# Substitutions in a minibinder against a GNAT family N-acetyltransferase

The target is a GNAT family N-acetyltransferase.

Target sequence: MMSTQDFTAGNAPTITHNESANRFETTIDGHTGYISYQERGDKLVYDHTIVPKELGGRGLGTALVKHALDYARAHDKKVVPQCSFVASYINRRPEYQDLV

Starting binder sequence: SEVDRAAREMLRFMLRVLDELEREVRRAARRGKFDVEILRRARRLRRIVERYLEREEYSERDLDIFGNFFDEIDELRERLRRLLQ

All structures and effects on binding described here are computed by a structure prediction model, and none is measured in the laboratory.

## F70->R

The starting binder serves as the template, the best design so far, against which each candidate is compared. The first substitution replaces F70 in binder helix 3, which lies against target S84, F85 and S88 and hydrogen-bonds to S84 through its backbone. F70->R is predicted to impair binding. The model cannot place this candidate reliably, possibly because a charged side chain covers this helical patch less well than an aromatic ring.

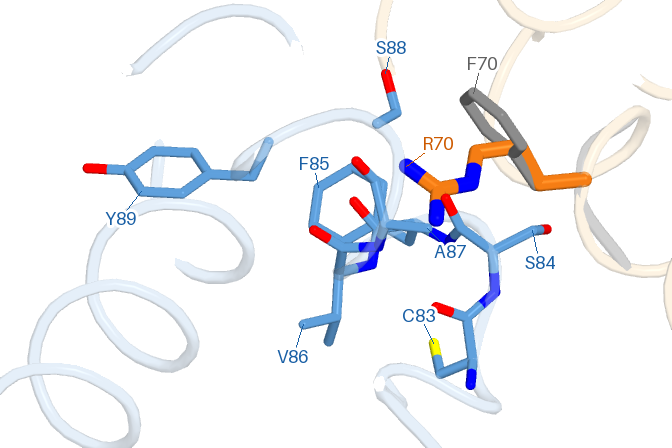
F70->R laid onto the template's pose, with the old side chain in gray, the new one in orange and target residues, including S84, F85 and S88, in blue. These views use one predicted model apiece and draw its polar contacts as dashes; the text goes by what most predictions agree on, which may be fewer bonds.

## F70->K

Lysine replaces the same ring beside target S84, F85 and S88. Predicted affinity decreases. The binding geometry is again uncertain, and the two results suggest that flexible, positive side chains do not reproduce the packing of phenylalanine.

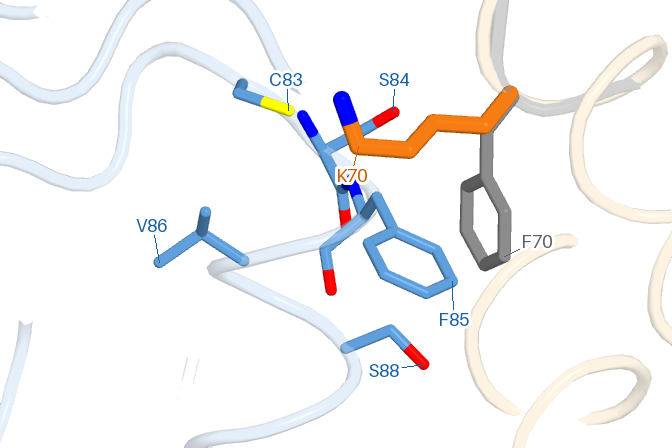
F70->K laid onto the template's pose, near target S84, F85 and S88.

## M10->H

M10 in binder helix 1 rests against target F85 and R92. Histidine here is expected to reduce affinity. No dependable arrangement emerges, perhaps because a rigid, polar ring fits these neighbors less well than flexible, nonpolar methionine.

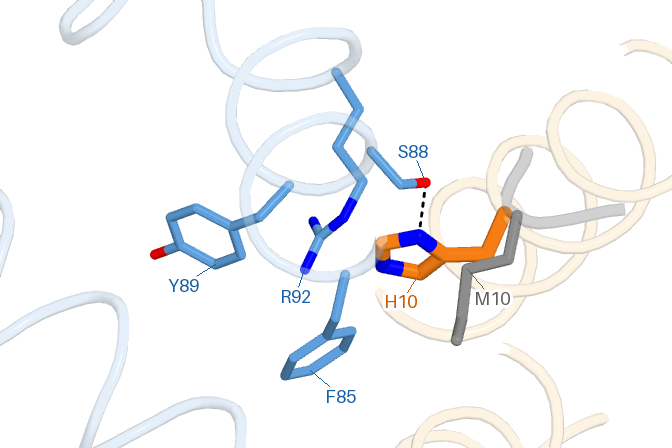
M10->H with target F85, S88, Y89 and R92.

## F13->K

F13, also in binder helix 1, covers A87, S88 and N91 on a target helix. Replacing it with lysine is predicted to diminish binding sharply. The new contacts cannot be assigned, but a likely cost is the loss of a broad nonpolar face over the small A87 and S88 side chains.

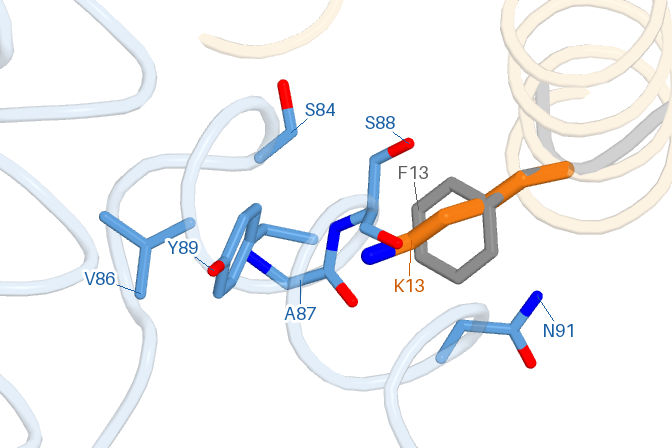
F13->K laid onto the template's pose, near target A87, S88 and N91.

## F13->N

This candidate puts asparagine in place of the ring that meets target A87, S88 and N91. Predicted affinity decreases steeply. The binder's placement is unresolved, and a short, polar amide probably cannot cover the same surface.

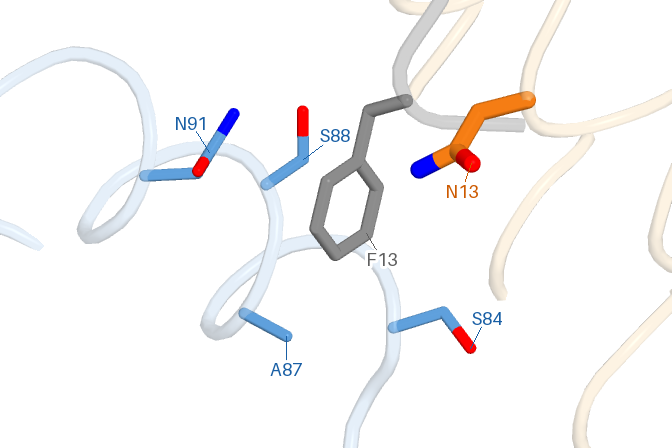
F13->N with target S84, A87, S88 and N91.

## R16->P

R16 in binder helix 1 hydrogen-bonds to target N91. Proline at this position is predicted to impair binding. P16 makes no consistent contact with the target. Proline also tends to disrupt helices, so the lost bond may be only part of the cause.

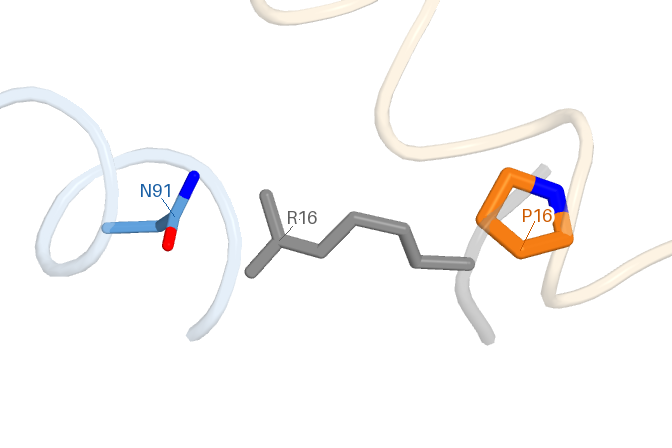
R16->P with target N91.

## D64->Q

D64 in binder helix 3 sits against the target loop at G56 and G57 and hydrogen-bonds to the G57 backbone. Glutamine is expected to reduce affinity greatly. The model settles on no reliable complex. A short carboxylate suits the exposed backbone NH groups of a glycine-rich loop, and a longer, neutral amide plausibly loses both fit and charge.

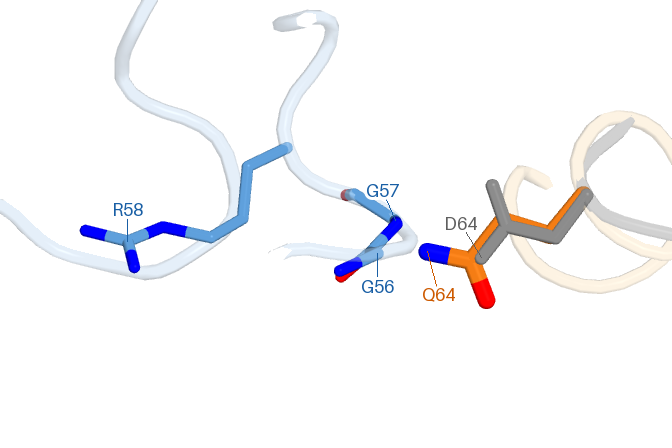
D64->Q laid onto the template's pose, near target G56, G57 and R58.

## F13->L

Leucine replaces the binder's aromatic contact with target A87, S88 and N91. The result is a large decrease in predicted affinity. Although the docking is too uncertain to interpret, hydrophobicity alone appears insufficient here, and the size or flatness of the ring may matter.

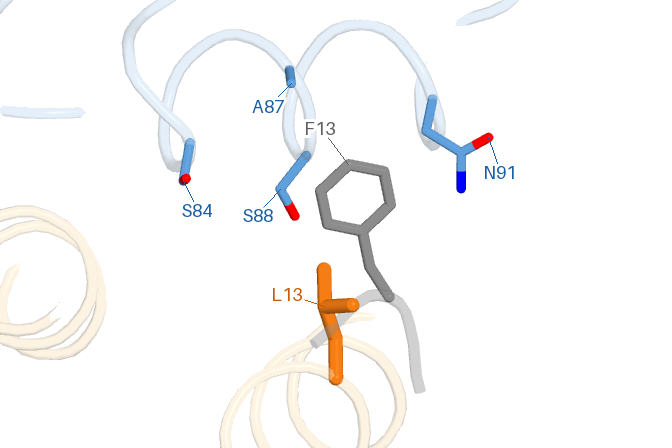
F13->L with target S84, A87, S88 and N91.

## M10->E

Glutamate takes the place of the methionine next to target F85 and R92. This substitution is predicted to impair binding severely. It yields no trustworthy contacts. Any attraction to R92 is presumably outweighed by the cost of putting a charge into a packing position.

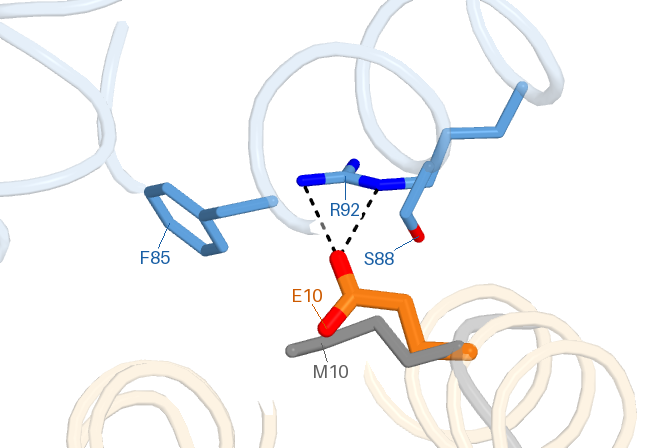
M10->E with target F85, S88 and R92.

## R81->M

R81 in binder helix 3 has no persistent contact with the target. With methionine, predicted affinity is essentially unchanged, and the template is retained. M81 also stays out of the interface, which probably explains the tolerance.

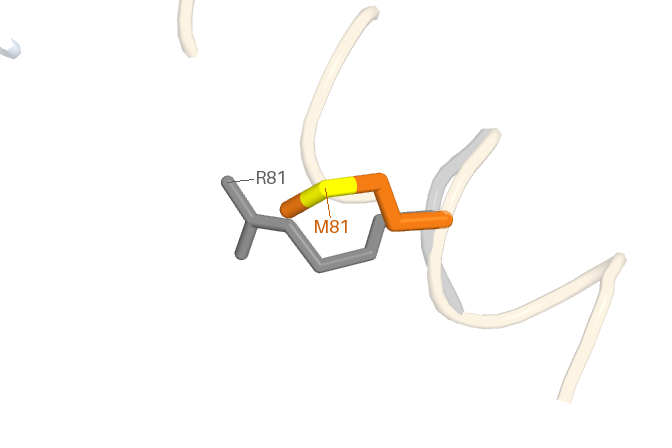
R81->M with the template laid onto the candidate's pose and no target residue close enough to draw.

## M14->A

M14 in binder helix 1 does not consistently reach the target. Alanine is expected to leave affinity about the same and is not carried forward. A14 makes no lasting contact either. Elsewhere, binder R77 gains a hydrogen bond to target S84 while the backbone of binder F70 loses its own, changes that may offset each other.

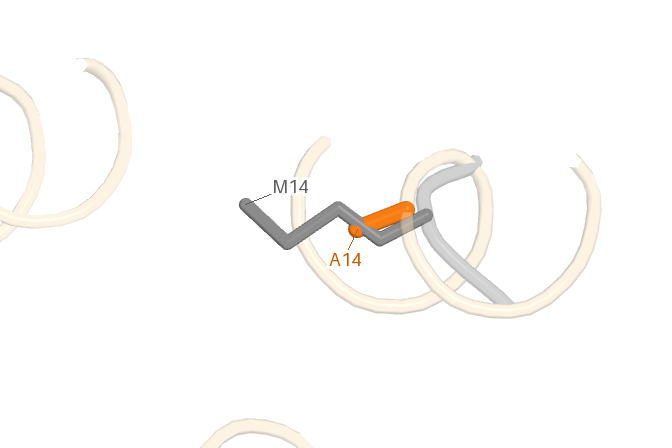
M14->A, with no target residue close enough to draw.

## F13->S

Serine replaces the phenylalanine over target A87, S88 and N91. The substitution is predicted to diminish binding. No clear binding mode results, and loss of the ring is again the likely cause. The contacts do not explain why the penalty is milder than with lysine, asparagine or leucine.

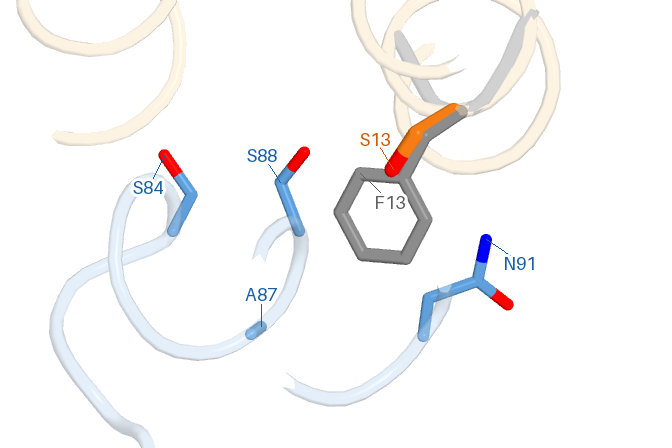
F13->S laid onto the template's pose, near target S84, A87, S88 and N91.

## E60->Y

E60 in binder helix 3 only grazes target G57. Predicted affinity holds about level with tyrosine, so the template keeps E60. Y60 lies against target D6, T8 and G57, which suggests that added contact need not bring a net benefit.

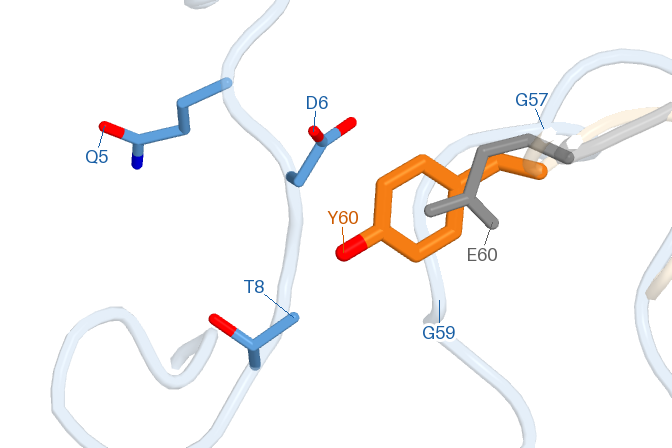
E60->Y with target Q5, D6, T8, G57 and G59.

## A6->D

A6 in binder helix 1 makes marginal contact with target R92. Aspartate is predicted to improve binding, and this candidate becomes the template. Binder D6 rests against R92 and forms salt bridges with target R92 and R93. The gain likely comes from placing a negative charge beside these adjacent arginines.

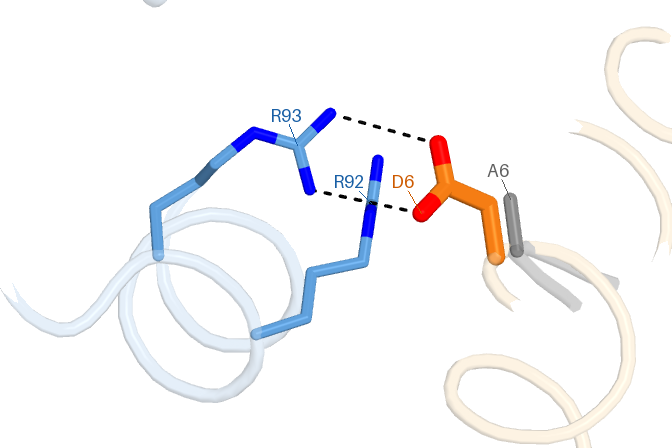
A6->D with target R92 and R93.

## D71->Q

In the template carrying D6, D71 of helix 3 brushes target T49. With glutamine, predicted affinity increases, and the substitution joins the template. Q71 lies against I50 on a target strand. The longer, neutral side chain may reach this nonpolar residue more easily and cost less to shield from water.

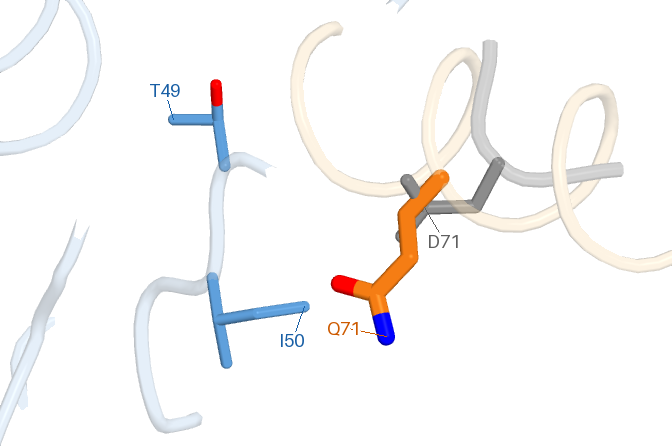
D71->Q with target T49 and I50.

## N68->Y

The template now carries D6 and Q71, and its N68 in helix 3 has only slight contact with target V51. Tyrosine is predicted to boost binding strongly and is kept. Y68 hydrogen-bonds to the V51 backbone, while binder R61 loses its packing against target G57. The long, rigid side chain probably delivers its hydroxyl to a backbone group that asparagine cannot readily reach.

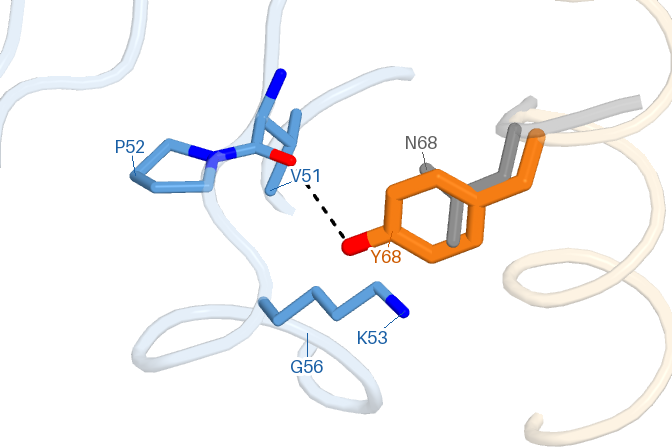
N68->Y with target V51, P52, K53 and G56.

## A6->D, D71->Q and N68->Y together

The best design overall combines these three substitutions. It has a confidently modelled interface and is predicted to bind far better than the starting binder.

Final binder sequence: SEVDRDAREMLRFMLRVLDELEREVRRAARRGKFDVEILRRARRLRRIVERYLEREEYSERDLDIFGYFFQEIDELRERLRRLLQ

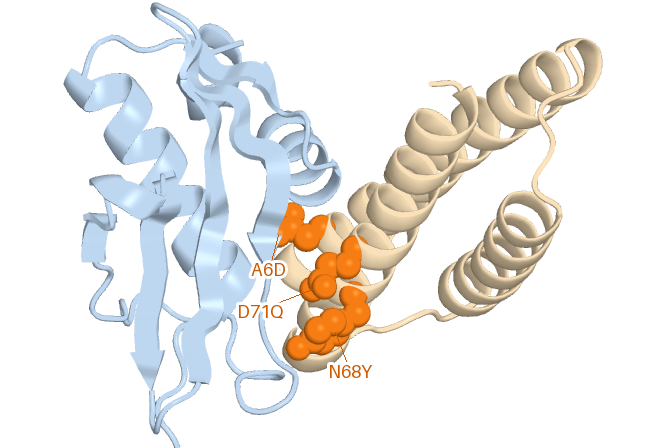
The whole final complex, with the target in pale blue, the binder in pale orange and the side chains that differ from the start as orange spheres.

On binder helix 1, the predictions favor phenylalanine at position 13, over target A87, S88 and N91. They also favor flexible, nonpolar methionine at 10 and an acidic residue at 6, paired with target R92 and R93. In the final complex, binder E9 and M10 both lie against R92.

On helix 3, they favor phenylalanine at 70 against target S84, F85 and S88, and tyrosine at 68 to reach the target V51 backbone. Aspartate suits position 64, where it hydrogen-bonds to the backbone of target G57, R58 and G59 in the final complex. Glutamine is preferred to aspartate at 71, although its packing with target I50 is not among the final contacts. Binder D74 hydrogen-bonds to target S84, and binder R77 to the target Q82 backbone, but neither position is tested by substitution.

The predictions argue against replacing either phenylalanine with a polar or positive residue, and even against leucine at 13. They also disfavor histidine or glutamate at 10, glutamine at 64 and proline at 16. Overall, they favor aromatic cover for the target helix, acidic side chains beside its arginines and glycine-rich loop, and hydrogen bonds to its exposed loop backbone.